Engineering a Minibinder Against IrrE

A tyrosine stood on a β-strand of the target protein IrrE, offering both an aromatic ring for packing and a hydroxyl for hydrogen bonding. Its prospective partner was a 79-residue minibinder made of short strands and two helices.

Target sequence: MNILYQFGDLKYEGCYMFLKNHRYIFLNQNLSYHDKQLVMAHELGHAILHRKENCYFIRNKTLLLNSKNEIEANKFAMELLVPDELLLEYQDCTIDQVARATGYQKNLIELRMK

Starting binder sequence: GPIILGPIFIDKDGNLNGVPLGPNAPSDKSVIPKLKEYLSALKDVLEELEEDKKKNKVFIKLTKKSIKAIEKRIKKLEQ

Co-folded model of the target and the binder:
Amino acid sequence: MNILYQFGDLKYEGCYMFLKNHRYIFLNQNLSYHDKQLVMAHELGHAILHRKENCYFIRNKTLLLNSKNEIEANKFAMELLVPDELLLEYQDCTIDQVARATGYQKNLIELRMK
Amino acid sequence: GPIILGPIFIDKDGNLNGVPLGPNAPSDKSVIPKLKEYLSALKDVLEELEEDKKKNKVFIKLTKKSIKAIEKRIKKLEQ
């Protein structure tokens, strides 16, 4: 399985491409470490769930899209970055408290909890 | 700094694993076969990107930088 990763100075935070049977992920090199993890997990969601669907557009904010494929990629990212073990640490917390503790937007935490 | 490209995997436990291709990357020759595999994939991708150079200008530039970086790394490891 060939997944290619490329950091660079981009207008957008990241994008996913399927080119010559390779899965190619571009990431903005200027993102914080936390944001790089989130965008990487989201694009990896595309590589696993939407393998042959090319996205030729670089997106400024990968978390704002409400299409089925973007929701699935966001869900994949949240399951990966907020595993069950971490949720147990926050079992007595509200969704707002989890969002603040993890640094992920509330709507992403809600998506993780569904 | 230089664009660093390497396989980054998220394992079953949620940990990020990968081989950074930066100046402080390990001097272990065992990675050369994987670097050559990655290099071959980048050259394939570059060929397709160059089919529309205007649309893909930024991606071509980044891909060429990664190819050069990996070639330099392989040469250094083979010394």

All structures and outcomes here were computed, and none was measured in an assay. Each variant was made by mutating the incumbent, the best binder so far, and was judged against it.

1. Provided Glu48 to Arg was present in the first helix, the binder's predicted hold on the target stayed about the same. Neither design could be placed reliably on IrrE, so the charge reversal could not be interpreted through contacts. The starting design remained the incumbent.

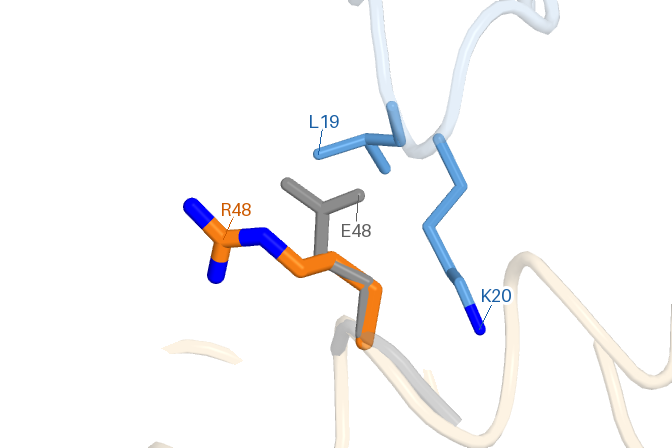
Glu48 to Arg is shown with target Leu19 and Lys20, with the old side chain in gray, the new one in orange and the target residues in blue. Here and below, any dashes link polar atoms that lie close in one sampled model; the text goes by what most predictions agree on, which may be fewer bonds.

2. The binder was changed by Gly6 to Met in the first strand, Asp44 to Lys in the first helix and Lys55 to Met in the second. Predicted binding was impaired. With no dependable model of either complex, the loss could not be assigned to added bulk or altered charge, and all three mutations were dropped.

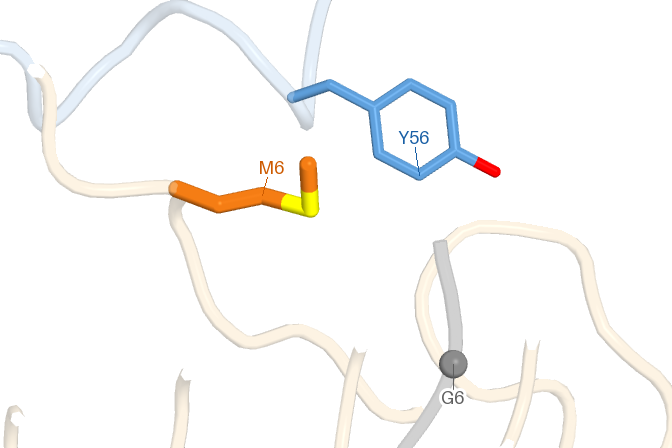
Gly6 to Met is shown with target Tyr56, the old binder overlaid on the new pose.

3. With Val45 to Met in the first helix, the binder was predicted to underperform the incumbent. Methionine is longer and more flexible than valine and may have been harder to accommodate, although the binding geometry was too uncertain to tell. Valine stayed.

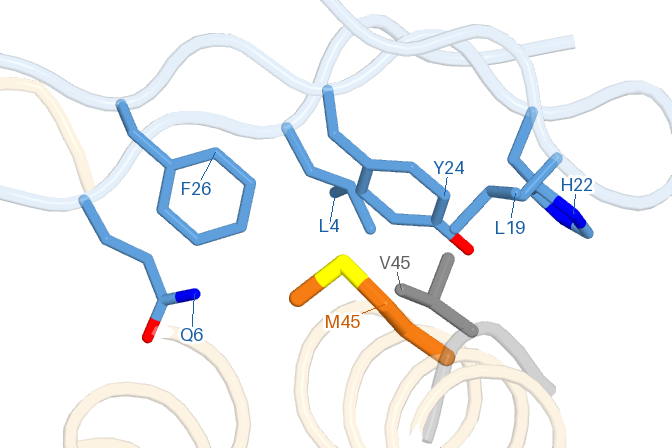
Val45 to Met is shown with target Leu4, Gln6, Leu19, His22, Tyr24 and Phe26.

4. When Ile3 to Val in the opening loop, Leu16 to Ile in the second strand and Ala41 to Arg in the first helix were present, the modelled hold loosened. Arginine was the largest chemical departure, but no trustworthy contacts were available to implicate it. The variant was discarded.

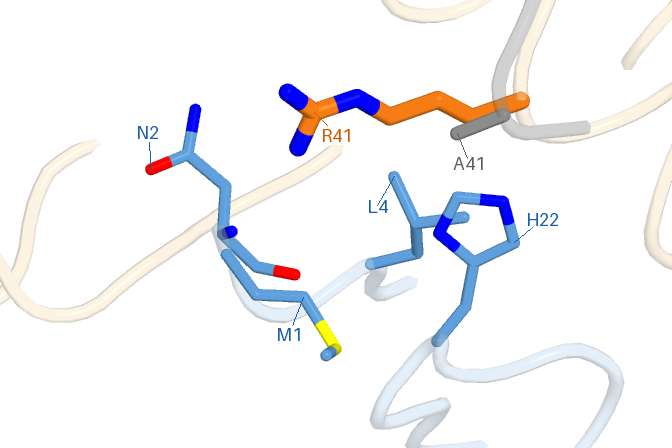
Ala41 to Arg is shown with target Met1, Asn2, Leu4 and His22.

5. The binder received Ile10 to Pro in the first strand and Thr63 to Val in the second helix. What followed was weaker predicted binding. Proline lacks the amide hydrogen used in strand pairing and may have disturbed the sheet, but the mutations were not separated and the complex remained ill defined. Neither was kept.

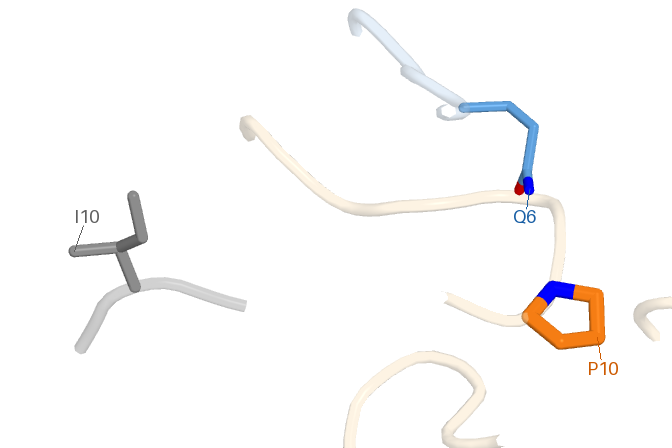
Ile10 to Pro is shown with target Gln6, the old binder overlaid on the new pose.

6. With Ile4 to Val in the opening loop and Gly6 to Asn in the first strand, the binder was predicted to outbind the incumbent, and it took that place. It now adopted a credible position on IrrE, yet neither new residue touched the target consistently. Direct contacts therefore did not explain the gain.

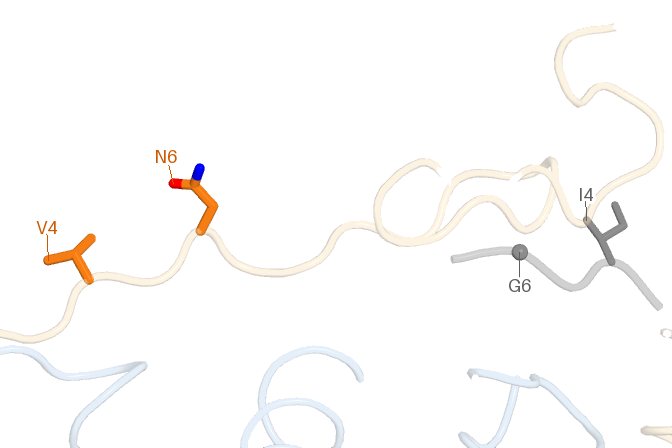
Gly6 to Asn and Ile4 to Val are shown with the old binder overlaid on the new pose and no target residue near enough to draw.

7. Provided Leu5 to Met in the first strand was joined by Leu42 to Lys and Leu49 to Met in the first helix, the predicted hold tightened. Binder Leu42 had rested on target Tyr24. Lysine kept that contact, reached target Leu4, and formed hydrogen bonds to target Gln6 and the backbone of Tyr5, illustrating how its hydrocarbon stem can pack while its amine serves polar partners. Binder Met49 extended the old contact with target Leu19 to Tyr24 and Phe26, whereas binder Met5 only grazed the target. All three were carried forward and shared the credit.

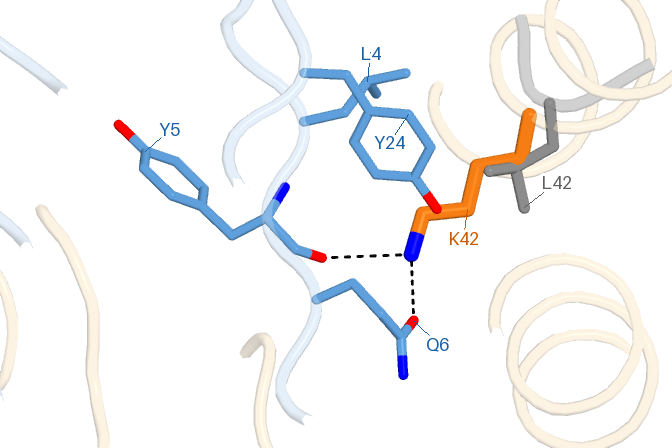
Leu42 to Lys is shown with target Leu4, Tyr5, Gln6 and Tyr24.

8. The binder was changed by Gly1 to Ala and Ile3 to Val in the opening loop, and Ile8 to Trp in the first strand. No net effect on predicted binding followed. Binder position 8 exchanged target Leu80 for Leu44, position 3 lost its glancing contacts, and binder Glu37 lost a hydrogen bond to target Asn2. The large ring seemed merely to trade one hydrophobic partner for another, and the incumbent stood.

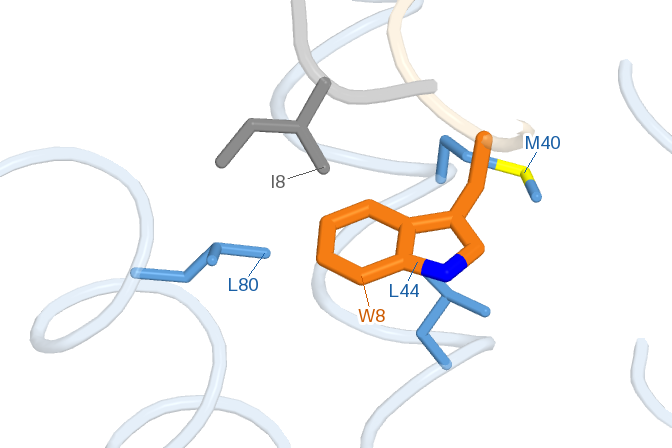
Ile8 to Trp is shown with target Met40, Leu44 and Leu80, the old binder overlaid on the new pose.

9. With Thr63 to Val alone in the second helix, the binder appeared in the model to outbind the incumbent. Threonine had formed a hydrogen bond to target Tyr24, whereas valine, similar in shape but nonpolar, lay against both Tyr24 and Phe26. Binder Lys42 switched its hydrogen bond from target Gln6 to Tyr24, and the backbones of binder Gly14 and Leu62 gained bonds to target Tyr5 and Gln6, respectively. Although some packing was lost elsewhere, the aromatic patch apparently preferred a nonpolar neighbor while lysine supplied the polar partner. The mutation was kept, and its success suggested that proline had been the liability in variant 5.

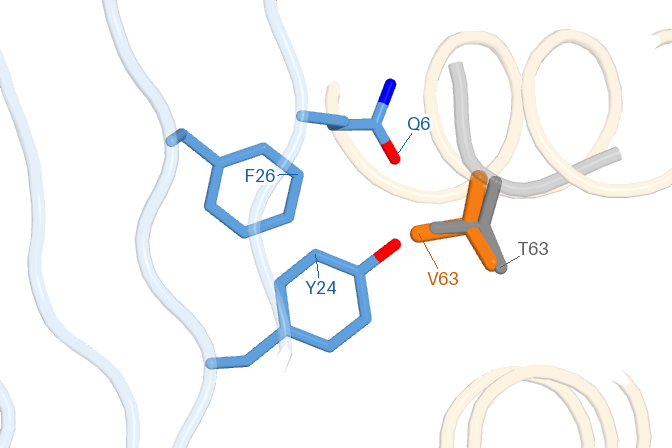
Thr63 to Val is shown with target Gln6, Tyr24 and Phe26.

10. When Glu47 to Asp was present in the first helix, the computed hold was essentially unchanged. Glutamate had made a salt bridge with target Lys20, which the shorter aspartate scarcely reached. The bridge probably contributed little, as is common when water competes for the charges. Glutamate remained.

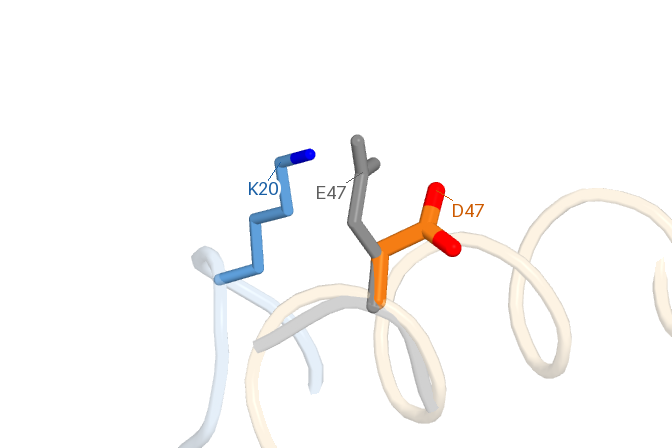
Glu47 to Asp is shown with target Lys20.

11. The binder received Leu21 to Ala in a loop, with Glu37 to Arg and Val45 to Glu in the first helix. Predicted binding was severely impaired, and the variant could no longer be placed reliably. In the incumbent, Leu21 had covered target Tyr5, Glu37 had bonded to target Asn2, and Val45 had nestled among target Leu19, His22 and Tyr24. A carboxylate in that largely nonpolar setting was plausibly costly, though the other mutations may have contributed. All were rejected.

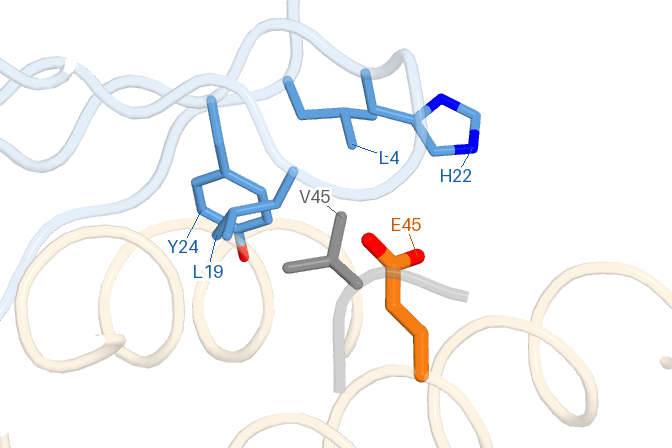
Val45 to Glu is shown with target Leu4, Leu19, His22 and Tyr24, the variant overlaid on the earlier pose.

12. With Asp44 to Gln in the first helix, the binder was predicted to fall short of the incumbent. Both residues lay against target Lys20 and formed a hydrogen bond to target His22, so the contacts did not account for the difference. Loss of negative charge beside the lysine was one possible cause, consistent with variant 2. Aspartate stayed.

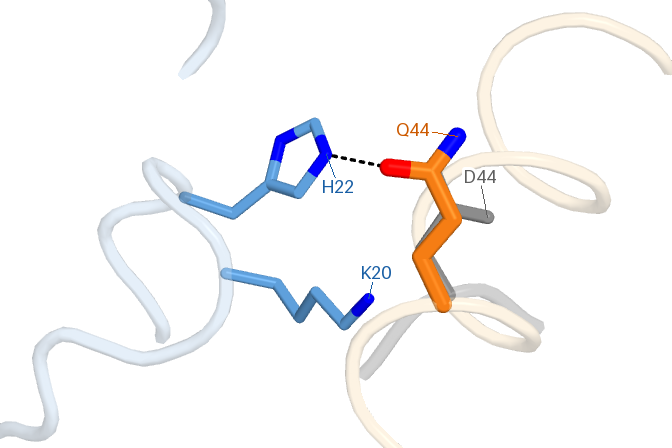
Asp44 to Gln is shown with target Lys20 and His22.

13. Provided Asn6 to Gly and Pro7 to Val in the first strand accompanied Tyr38 to Phe in the first helix, the predicted hold tightened greatly. The binder shifted, and positions 6 and 7, previously without lasting contacts, engaged IrrE. Binder Gly6 paired backbone to backbone with target Tyr5, as did binder Val4 with target Phe7. Binder Val7 and Phe38 both reached target Asn2, the ring keeping its contact with target Leu4, and binder Met5 settled on target Gln6. In exchange, binder Ile10 left target Met40, and binder Gly14 and Leu16 left target Tyr5. Removing proline may have freed the strand to pair with the target's, but no mutation was tested alone. This variant became the incumbent.

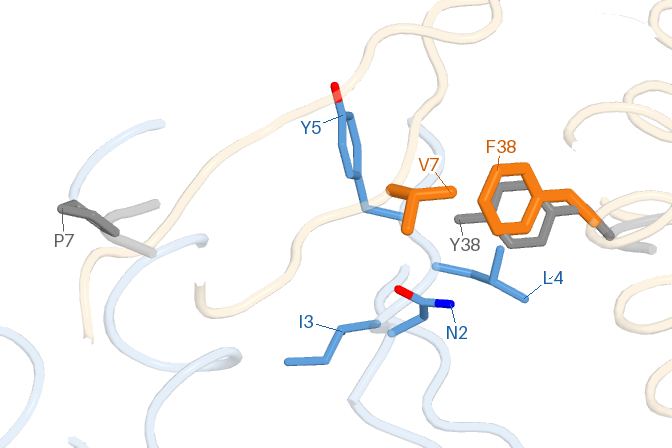
Pro7 to Val and Tyr38 to Phe are shown with target Asn2, Ile3, Leu4 and Tyr5, the old binder overlaid on the new pose.

14. The binder was changed by Met5 to Val in the first strand. A large loss of predicted binding followed. Both side chains touched target Gln6, leaving the size of the effect unexplained. The short, β-branched valine may have fitted less well beside the paired backbones, and methionine was retained.

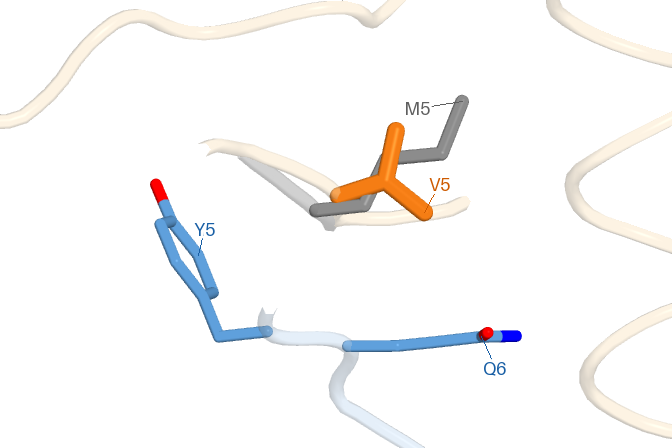
Met5 to Val is shown with target Tyr5 and Gln6.

15. With Ile3 to Ala in the opening loop and Val45 to Ala in the first helix, the binder was predicted to match the incumbent. Binder Ile3 had only brushed target Gln6. Alanine at 45 kept target Leu19 and Tyr24 but lost His22, and binder Leu62 left target Phe26. New contacts from binder Ala41 to target Leu4, and from binder Lys42 to target Gln6 and Tyr24, may have compensated. Neither mutation was adopted.

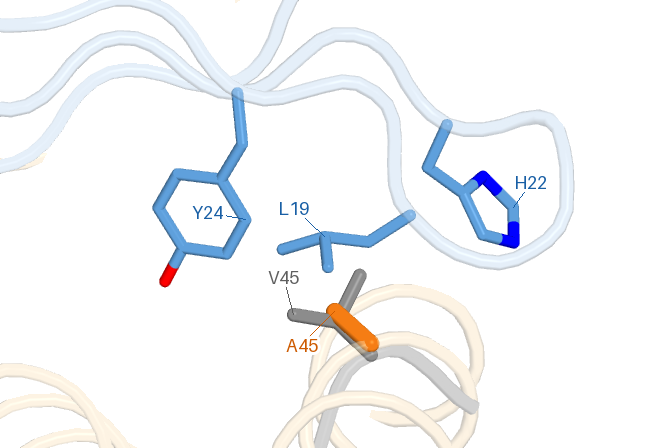
Val45 to Ala is shown with target Leu19, His22 and Tyr24.

16. When Glu37 to Ser was present in the first helix, the modelled grip held steady. Glutamate by now made only marginal contact with target Asn2, and serine made none that lasted, so there was apparently little to lose. The incumbent was unchanged.

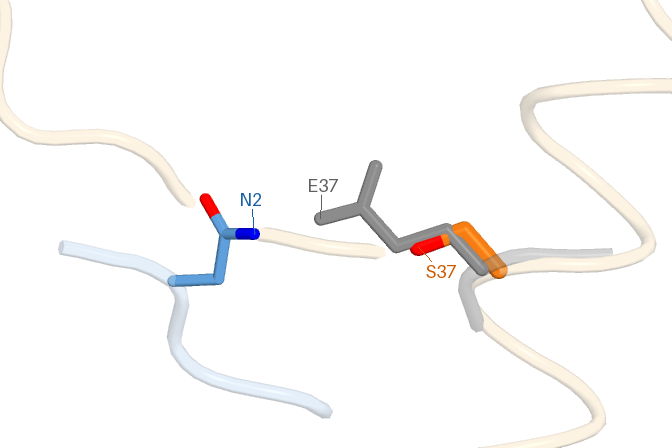
Glu37 to Ser is shown with target Asn2.

17. The second helix was changed by Phe59 to Arg, Leu62 to Lys and Val63 to Ala. Predicted binding fell sharply. Binder Phe59 had been surrounded by target Leu10, Tyr12, Cys15, Met17, Phe26 and Tyr56. Binder Leu62 had covered target Gly8, Leu10 and Phe26, and binder Val63 had met target Tyr24 and Phe26. The binder moved, and none of the replacements stayed in contact. Charged or shortened side chains evidently suited this hydrophobic surface poorly, although their separate costs were unknown. The variant was rejected.

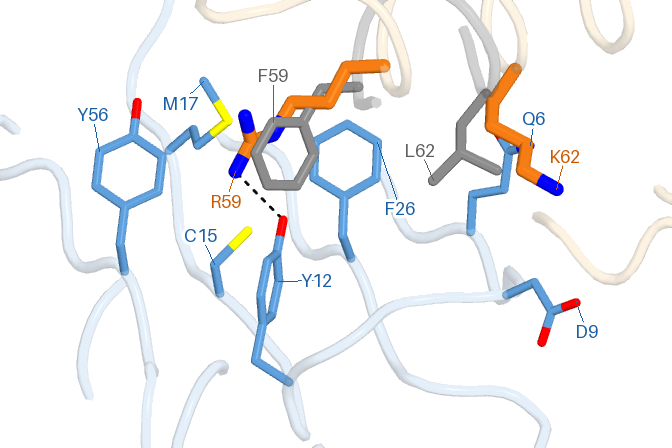
Phe59 to Arg and Leu62 to Lys are shown with target Gln6, Asp9, Tyr12, Cys15, Met17, Phe26 and Tyr56.

18. With Gly6 to Ile in the first strand, Asp44 to Thr in the first helix and Ser66 to Val in the second, the binder was predicted to fall far below the incumbent. No reliable complex emerged. Binder Gly6 had formed a hydrogen bond with target Tyr5, binder Asp44 with target His22, and binder Ser66 with target Gln6. Crowding at the strand, loss of charge and loss of a hydroxyl were all possible causes. The mutations were discarded.

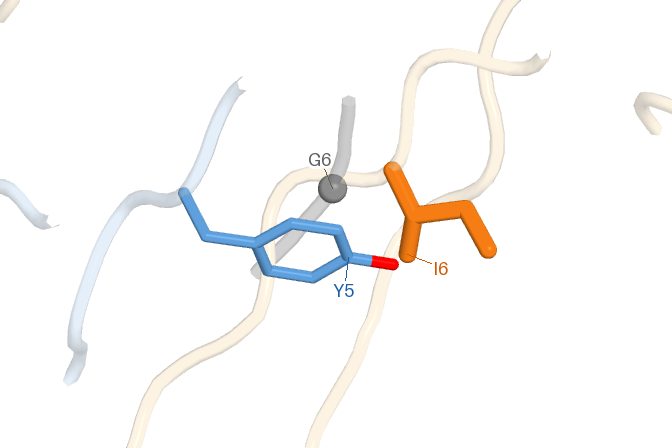
Gly6 to Ile is shown with target Tyr5, the variant overlaid on the earlier pose.

The best design overall was variant 13, which had a confidently modelled interface and far better predicted binding than the start. It carried Ile4 to Val, Leu5 to Met, Pro7 to Val, Tyr38 to Phe, Leu42 to Lys, Leu49 to Met and Thr63 to Val, with position 6 restored to glycine.

Final binder sequence: GPIVMGVIFIDKDGNLNGVPLGPNAPSDKSVIPKLKEFLSAKKDVLEEMEEDKKKNKVFIKLVKKSIKAIEKRIKKLEQ

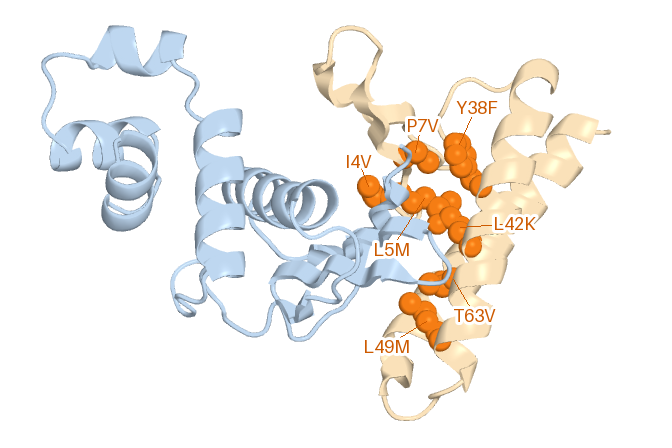
The final complex is shown with the target in pale blue, the binder in pale orange and the side chains that differ from the start as orange spheres.

The predictions favored a binder that paired a strand with IrrE and covered the neighboring hydrophobic surface with its helices. The backbones of binder Val4, Gly6 and Ile8 bonded to target Phe7, Tyr5 and Ile3, respectively. Along this stretch of the binder, methionine was strongly preferred to valine at 5, while glycine at 6 and valine at 7 were favored as a set with Phe38.

On the helices, the predictions favored an aromatic residue at binder position 59, nonpolar residues at 49, 62 and 63 around target Phe26, and a small nonpolar residue at 45 against target Leu19 and Tyr24. Polar contacts bordered this patch, with binder Lys42 meeting target Tyr24, binder Asp44 meeting target Lys20 and His22, and binder Ser66 meeting target Gln6. Binder positions 3, 37 and 47 tolerated smaller side chains. The changes to avoid, several inferred only from combined mutations, were proline in the first strand, a bulky hydrophobic residue at 6, loss of the acid at 44, a long or charged residue at 45, and charges on the hydrophobic face of the second helix.